# Designing an antibody against a pentapeptide repeat protein

The target was a pentapeptide repeat-containing protein from an unclassified Synechococcus, possibly just one domain of it.

Target sequence: IEANLSQANLIWANLSGANLSGANLSGANLSGADLSRADLRGANLRGAKLGGTNLKGANLWGAKLSPGWDQFADLKGAILPDGAIHP

Its binding site lay mostly in loops. The binder was an antibody Fv, with heavy chain (HC) and light chain (LC) variable domains.

Starting design: VH: QVQLQESGPGLVKPSETLSLTCTVSGYSISSYAYWGWIRQPPGKGLEWIGSILFIGITDYNPSLKTRVTISVDTSKNQFSLKLSSVTAADTAVYYCARNPGLYSRSSGVLIEAYDIWGQGTMVTVSS VL: QSALTQPPSASGSPGQSVTISCTGTSSDIGAGYYVSWYQQHPGKAPKLMIYEDSKRPSGVPDRFSGSKSGNTASLTVSGLQAEDEADYYCSSDSNDDGLVFGGGTKLTVL

The two are predicted to dock like this:
């Protein structure tokens, strides 16, 4: 799905298991959001704020992100943009 | 050896749709990669149009997004560009290219680098 | 339009070194996005010379080197040879505009 959520305020949103593949989330504020097990394949996450975001088990294969995005998010079991699984 | 080759009409009338195909040989288009289109107006620089991830998900230059469609035909090992409502400003050499999608663990981002390019095809928009 | 600024031209004599700058903003190079450099001879497709700021693809000679500091990336071509005469473009991903290129630098070998 290619939803346009650019610049959206999604602070603490519950998006667990959501299908956000190909979504435009550029500049979105996802701080504290629950994206556990979400499908984010190929999503545009450039400039998105991901502090405290739950990405456990999320699929980020091919997602486009800003440098340093992963420093404060919970990524256990996530598929990273290159297809590797985060421990 | 991986090769990319652009094909399509060299002349398009204003307001019509520019349509190009890139044929990939020596590599499966369904393999991991971003398949991109870049253009260059005569005597000017490069402009990224967009790319399609091998599983069909697109990433477009925001300035062109409303007019651009990039798609894949896996049965023909091809990907394509459609650019609607063209004007003279769309006159350019159009390149297809591969981004292998390398990932940096230190920065957490995909590396934007096009390592294999087609030869380019000139498209002129004229009445 | 180009979001990255390059000088329009550069020159040097055979055997010398030349550095080409590429200056962006806090939304692209300054955000930490990686820089790539492309060489383009007249009538030819671009060729990737540098990726990930400073890495060379196989087959690119080590006299081509890249660096980055703050908002500015640099391509240095040492030991200039006649075949280095070409146009050079930098590129970077960006927060707002996707992948952007510099305006290009024509390198002349004197």
């Amino acid at each position: 799905i290619e939803a346009n959520l650019s610049q959206a305020n999604l602070i603490w949103a519950n998006l667990s298991g959501a299908n956000l593949s190909g979504a435009n989330l550029s500049g979105a504020n996802l701080s504290g959001a629950d994206l556990s097990r979400a499908d984010l394949r190929g999503a545009n996450l450039r400039g998105a704020k991901l502090g405290g975001t739950n990405l456990k088990g999320a699929n980020l294969w091919g997602a486009k992100l800003s440098p340093g995005w992963d420093q404060f998010a919970d990524l256990k079991g996530a598929i990273l943009p290159d297809g590797a699984i985060h421990p | 050896q991986v090769q990319l080759q652009e094909s399509g009409p060299g002349l398009v009338k204003p307001s019509e749709t520019l349509s190009l195909t890139c044929t990939v040989s020596g590599y499966s288009i369904s393999s991991y990669a971003y398949w991109g289109w870049i253009r260059q107006p005569p005597g000017k620089g490069l402009e990224w149009i967009g790319s399609i991830l091998f599983i069909g998900i697109t990433d477009y230059n925001p300035s062109l997004k409303t007019r651009v469609t990039i798609s894949v035909d896996t049965s023909k090992n091809q990907f394509s560009l459609k650019l609607s409502s063209v004007t003279a400003a769309d006159t350019a050499v159009y390149y297809c290219a591969r981004n292998p999608g390398l990932y940096s663990r230190s920065s957490g981002v995909l590396i934007e680098a096009y390592d294999i390019w087609g030869q380019g095809t000139m498209v002129t928009v004229s009445s | 339009q180009s979001a990255l600024t390059q000088p329009p031209s550069a020159s040097g004599s055979p055997g010398q070194s030349v550095t080409i700058s590429c200056t962006g903003t806090s939304s692209d190079i300054g955000a930490g996005y990686y820089v790539s450099w492309y060489q383009q001879h007249p009538g030819k497709a671009p060729k990737l010379m540098i990726y990930e700021d400073s890495k060379r693809p196989s087959g690119v000679p080590d006299r081509f080197s890249g660096s980055k500091s703050g908002n500015t990336a640099s391509l240095t071509v040492s030991g200039l040879q006649a075949e280095d005469e070409a146009d050079y473009y930098c590129s970077s991903d960006s927060n707002d505009d996707g992948l952007v290129f510099g305006g290009g630098t024509k390198l002349t070998v004197l």

Numbering is sequential along each chain, and residues without an HC or LC label belong to the target. The site included the basic Arg41, Arg46 and Lys64, the acidic Asp70 and Asp82, and ring surfaces at Trp61, Pro67, Trp69 and Pro81. All structures and effects on binding described here were computed, not measured. Each mutant was compared with the baseline, the best design up to that point.

## Around Ser66, Arg46 and Lys64

LC Tyr33Val replaced a CDR-L1 tyrosine that hydrogen-bonded to Ser66 and lay against Ser66 and Pro67. Predicted affinity fell sharply. The mutant could not be placed on the target with confidence, so its contacts were unknown, but valine probably lacked the reach of the aromatic ring.

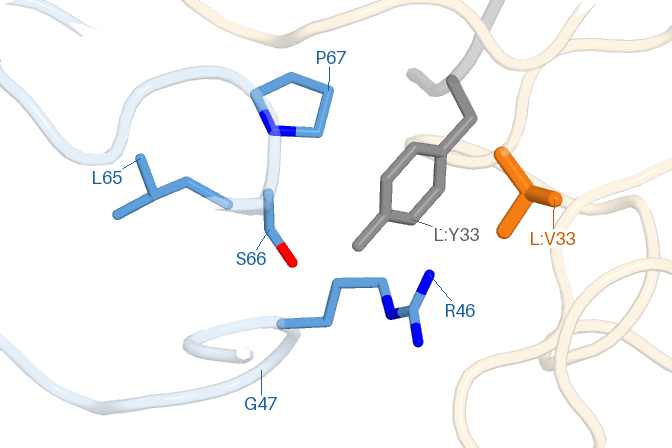
LC Tyr33Val near Ser66 and Pro67, with the old side chain gray, the new one orange and target residues blue. These views use one predicted model apiece and draw its polar contacts as dashes; the text goes by what most predictions agree on, which may be fewer bonds.

HC Asp59Gln altered a CDR-H2 aspartate that formed salt bridges with both Arg46 and Lys64. The calculation disfavored it. Glutamine hydrogen-bonded to Arg46 and the Gly42 backbone and touched Lys64, but neutral contacts were apparently a poor substitute for a negative charge between two positive ones.

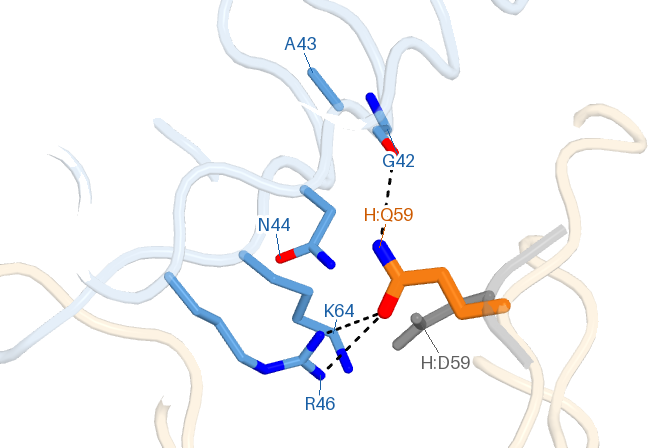
HC Asp59Gln with Gly42, Arg46 and Lys64.

HC Asp59Gly removed the same bridging side chain altogether. This mutant underperformed in silico. Glycine made no lasting target contact, and HC Tyr34 lost its packing on Gly62. Both substitutions pointed to the value of the carboxylate.

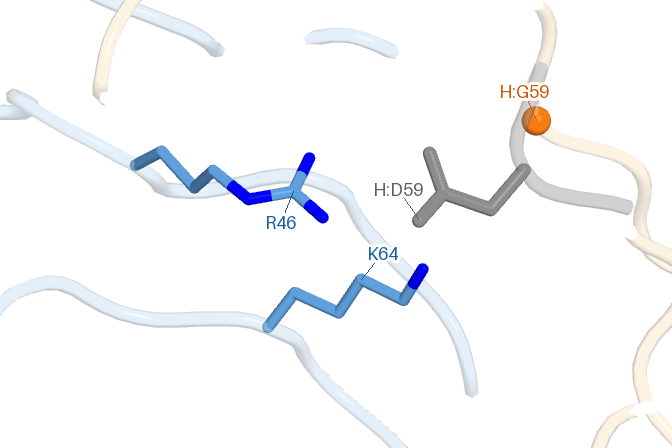
HC Asp59Gly with Arg46 and Lys64.

## Around Trp61, Gly62 and Pro81

HC Tyr34Arg + HC Ser51Met changed a tyrosine that hydrogen-bonded to the Gly62 backbone and packed against Gly62 and Lys64, along with a serine that grazed Lys64. Predicted affinity decreased. Both new side chains only brushed the target, and despite minor gains elsewhere, the salt bridge from HC Glu112 to Lys64 disappeared. A positive charge near Lys64 may have been unwelcome, but neither mutation was tested alone.

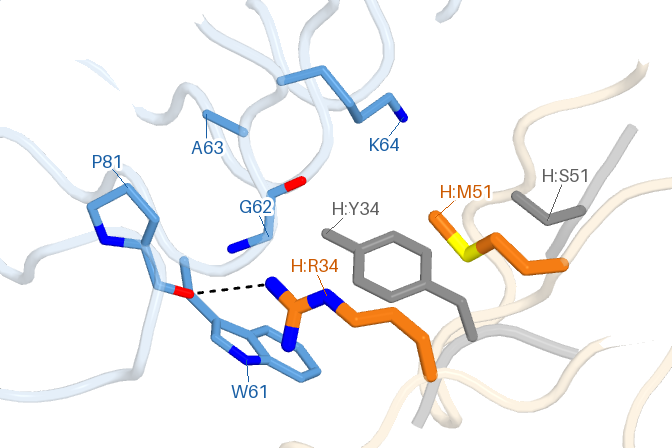
HC Tyr34Arg + HC Ser51Met with Gly62, Lys64 and Pro81.

HC Tyr32Glu + HC Arg105Thr replaced a tyrosine that rested on Trp61 and hydrogen-bonded to the Pro81 backbone, and an arginine paired with Asp82. Predicted affinity was about unchanged, and the baseline stayed. Glutamate still touched Trp61, but the hydrogen bond and salt bridge were gone. Those bonds may have contributed little, or other changes, including a new hydrogen bond from HC Ser51 to Lys64, may have compensated.

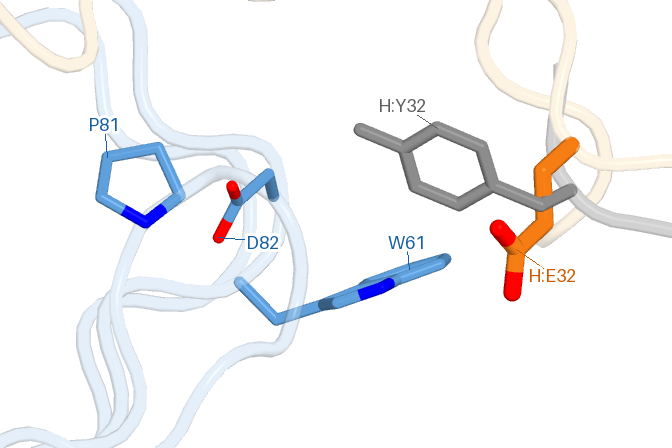
HC Tyr32Glu, one of the two mutations, with Trp61, Pro81 and Asp82.

HC Tyr103Lys exchanged a CDR-H3 ring that lay against Pro81 and Asp82. The calculation disfavored the mutant. Lysine gained a salt bridge to Asp82 but left Pro81, while HC Ser107 and HC Gly108 lost backbone hydrogen bonds to Gly68 and Trp69. The ring may have both covered the proline and helped position its own loop.

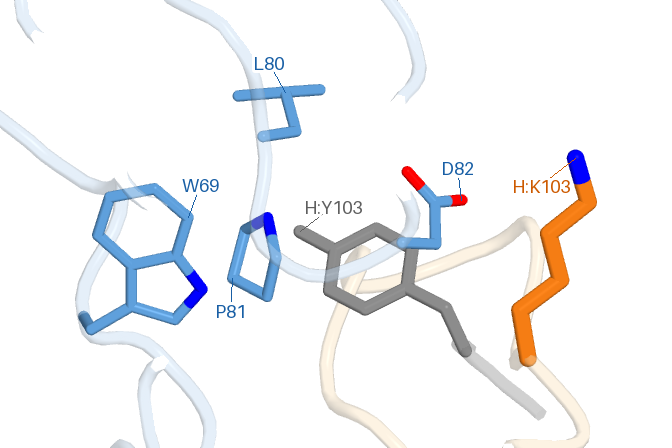
HC Tyr103Lys with Trp69, Pro81 and Asp82.

## Beside Pro67

LC Gly32Tyr put a large ring where glycine had scarcely reached Pro67. Predicted affinity fell. The tyrosine did pack against Pro67, although HC Ile55 lost contact with Arg41. The added bulk may have shifted the binder.

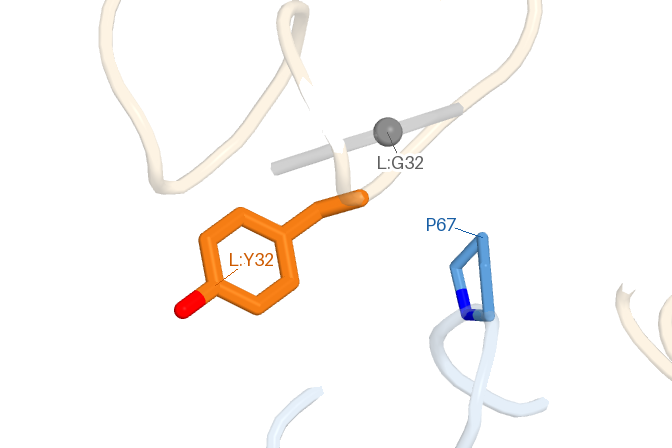
LC Gly32Tyr beside Pro67.

LC Gly32Pro placed a smaller, rigid ring at that lightly contacting position. It underperformed in silico. Proline also packed against Pro67, and no losses appeared elsewhere, so the contacts did not explain the result. Since both replacements fared worse, the loop may have needed glycine's backbone freedom.

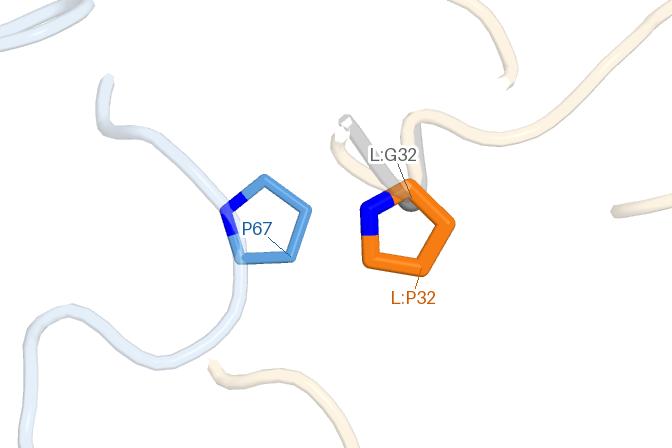
LC Gly32Pro beside Pro67.

## CDR-H3 and the neighboring light chain

HC Tyr103Phe + HC Gly108Met removed the hydroxyl from the ring on Pro81 and Asp82, and added a side chain where glycine had offered only a backbone hydrogen bond to Trp69. Predicted affinity rose, and the double mutant became the baseline. Phenylalanine preserved the ring's contacts. Methionine kept the backbone bond and also packed against Trp69, Asp70 and Leu80. Covering this extra surface was a plausible source of the gain, though the two mutations were not separated.

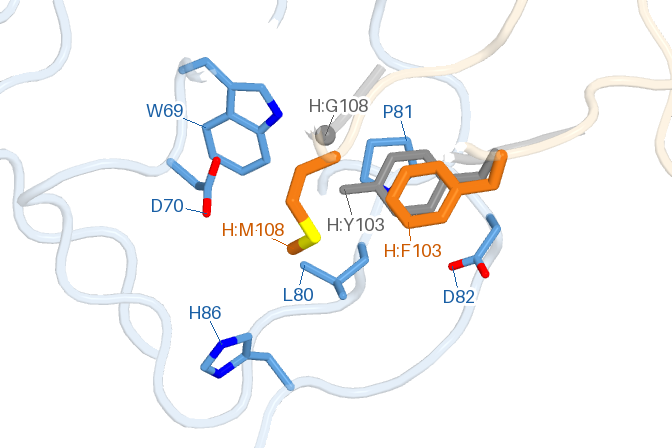
HC Tyr103Phe + HC Gly108Met with Trp69, Asp70, Leu80, Pro81 and Asp82.

HC Phe103His swapped the new ring on Pro81 and Asp82 for a smaller, polar one. Predicted affinity decreased. Histidine touched the same two residues, but contacts along the loop rearranged: HC Met108 lost Asp70 and its bond to Trp69, while HC Ser107 picked up a bond to Trp69. Taken with the lysine result, this suggested that a larger, more hydrophobic ring seated CDR-H3 better.

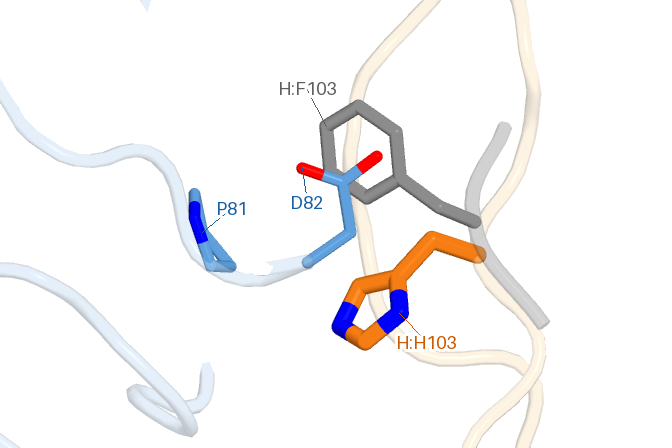
HC Phe103His with Pro81 and Asp82.

LC Tyr33Val was tried again on the new baseline, where the tyrosine still hydrogen-bonded to Ser66 and packed against Ser66 and Pro67. The mutant underperformed in silico. Valine held no stable contact with the target, supporting the inference that it was too short to replace the ring.

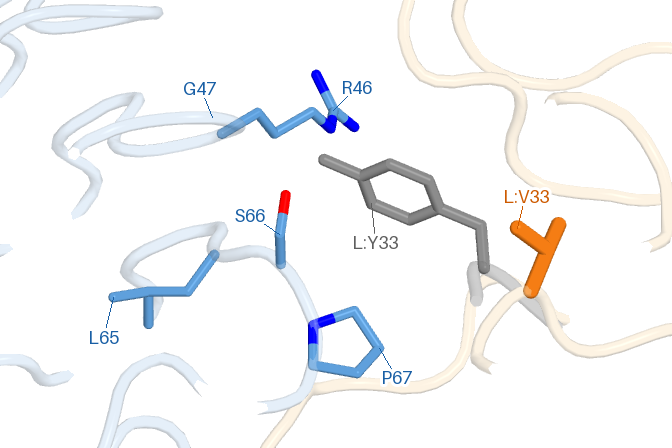
LC Tyr33Val on the new baseline, with Ser66 and Pro67.

HC Leu110Met changed a branched side chain that sat on Gly62 and Pro81. The calculation had no clear preference, so leucine was kept. Methionine only skimmed Ala63, Lys64 and Pro81, while HC Arg105 gained contact with Leu80. The position seemed to tolerate another hydrophobic residue of similar size.

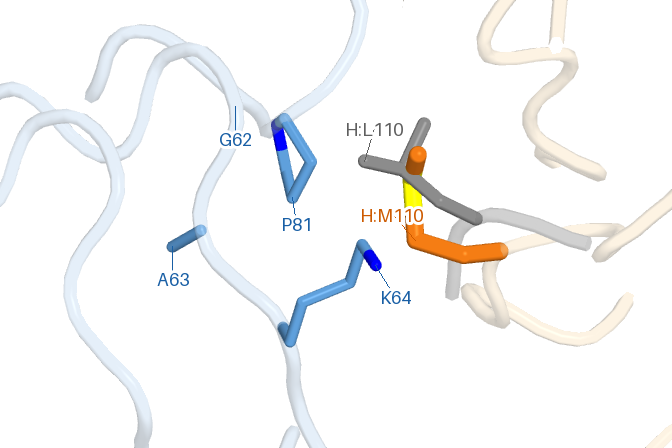
HC Leu110Met with Gly62, Ala63, Lys64 and Pro81.

## The Arg41, Asp70 and Trp61 patches

HC Ile55Gln made a polar residue of a CDR-H2 isoleucine that leaned on Arg41. Predicted affinity stayed about level, and the mutation was not retained. Glutamine had no persistent target contact, which suggested that the original packing mattered little.

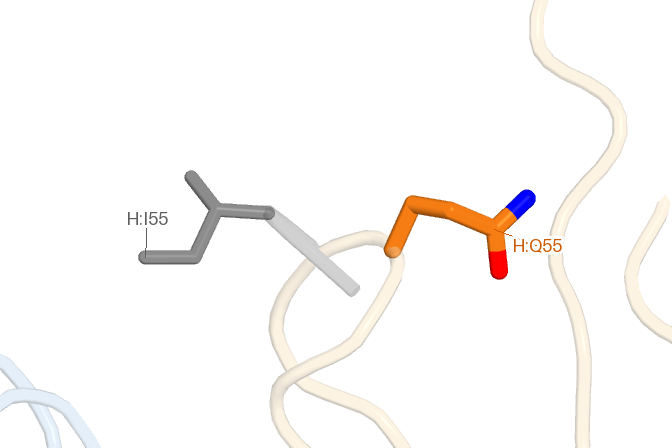
HC Ile55Gln, with the old binder laid onto the new pose and no target residue close enough to draw.

HC Met108Lys added a charge to the residue that lay against Trp69, Asp70 and Leu80 and bonded to Trp69 through its backbone. The calculation favored this mutant, making it the baseline. Lysine kept the backbone bond, packed on Trp69 and Asp70, and formed a salt bridge with Asp70. Its hydrocarbon stem probably did much of methionine's job while its tip paired with the acid. The gain came even though LC Tyr33 and LC Asn95 lost their hydrogen bonds to Ser66.

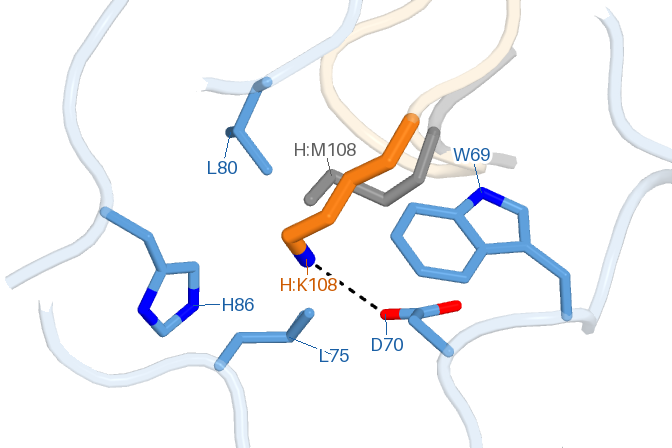
HC Met108Lys with Trp69, Asp70 and Leu80.

HC Tyr32Phe removed the hydroxyl from a CDR-H1 ring that now packed against Trp61 and Gly62 and hydrogen-bonded to the Pro81 backbone. Predicted affinity increased, and the mutation was carried forward. Phenylalanine kept the packing without the hydrogen bond, while HC Leu53 regained Gly62 and HC Ile55 traded Trp61 for Arg41. The bond was apparently dispensable, as the earlier glutamate double mutant had hinted, and may not have repaid the cost of taking the hydroxyl out of water.

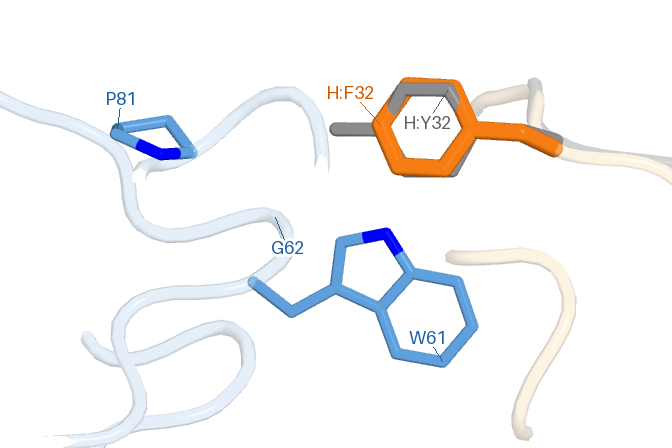
HC Tyr32Phe with Trp61, Gly62 and Pro81.

HC Ile57Gln replaced a CDR-H2 isoleucine that touched Ser21, Gly22, Arg41 and Gly42. The mutant performed about as well as the baseline in silico and was not adopted. Glutamine hydrogen-bonded to Ser21 and kept the other three contacts, and HC Thr58 gained hydrogen bonds to Glu2. These bonds may simply have replaced ones made with water.

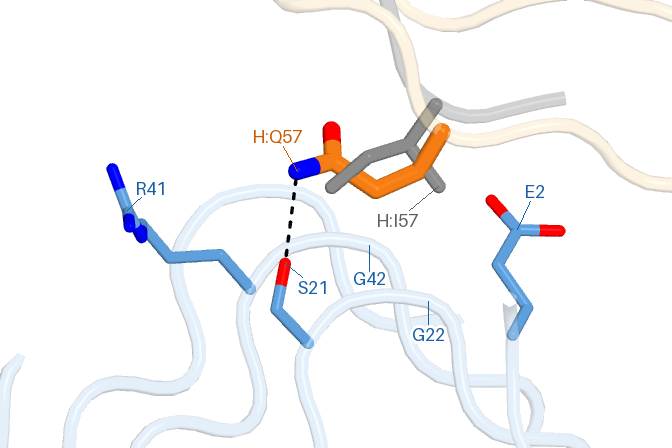
HC Ile57Gln with Glu2, Ser21, Gly22, Arg41 and Gly42.

## What this target wants from a binder

The best design overall carried HC Tyr32Phe + HC Tyr103Phe + HC Gly108Lys. Its predicted affinity was far above that of the starting design, and its interface was modelled with confidence.

Final design: VH: QVQLQESGPGLVKPSETLSLTCTVSGYSISSFAYWGWIRQPPGKGLEWIGSILFIGITDYNPSLKTRVTISVDTSKNQFSLKLSSVTAADTAVYYCARNPGLFSRSSKVLIEAYDIWGQGTMVTVSS VL: QSALTQPPSASGSPGQSVTISCTGTSSDIGAGYYVSWYQQHPGKAPKLMIYEDSKRPSGVPDRFSGSKSGNTASLTVSGLQAEDEADYYCSSDSNDDGLVFGGGTKLTVL

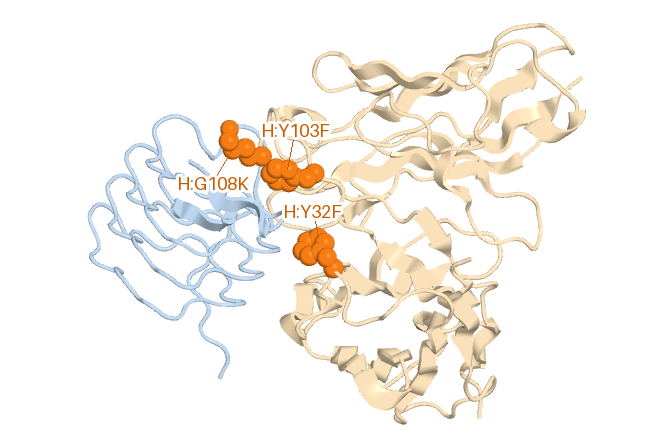
The final complex, with the target pale blue, the binder pale orange and side chains that differ from the start as orange spheres.

The predictions favored aromatic rings on the target's tryptophan and proline surfaces: phenylalanine at HC 32 against Trp61, phenylalanine or tyrosine at HC 103 against Pro81, and tyrosine at LC 33 against Ser66 and Pro67. They also favored matched charges, with aspartate at HC 59 between Arg46 and Lys64, and a long, positive lysine at HC 108 reaching across Trp69 to Asp70. HC Tyr34 on Gly62 and the salt bridges from HC Glu112 to Lys64 and LC Asp93 to Arg46 remained in the final interface, although none was tested alone. HC 55, HC 57 and HC 110 each tolerated the one substitution tried.

The calculations argued against neutralizing HC Asp59, shrinking LC Tyr33, placing lysine or histidine at HC 103, replacing LC Gly32 with a ring, and combining HC Tyr34Arg with HC Ser51Met. An added hydrogen bond or salt bridge did not by itself raise predicted affinity, and new charge was favored where the existing packing and backbone bonding largely survived.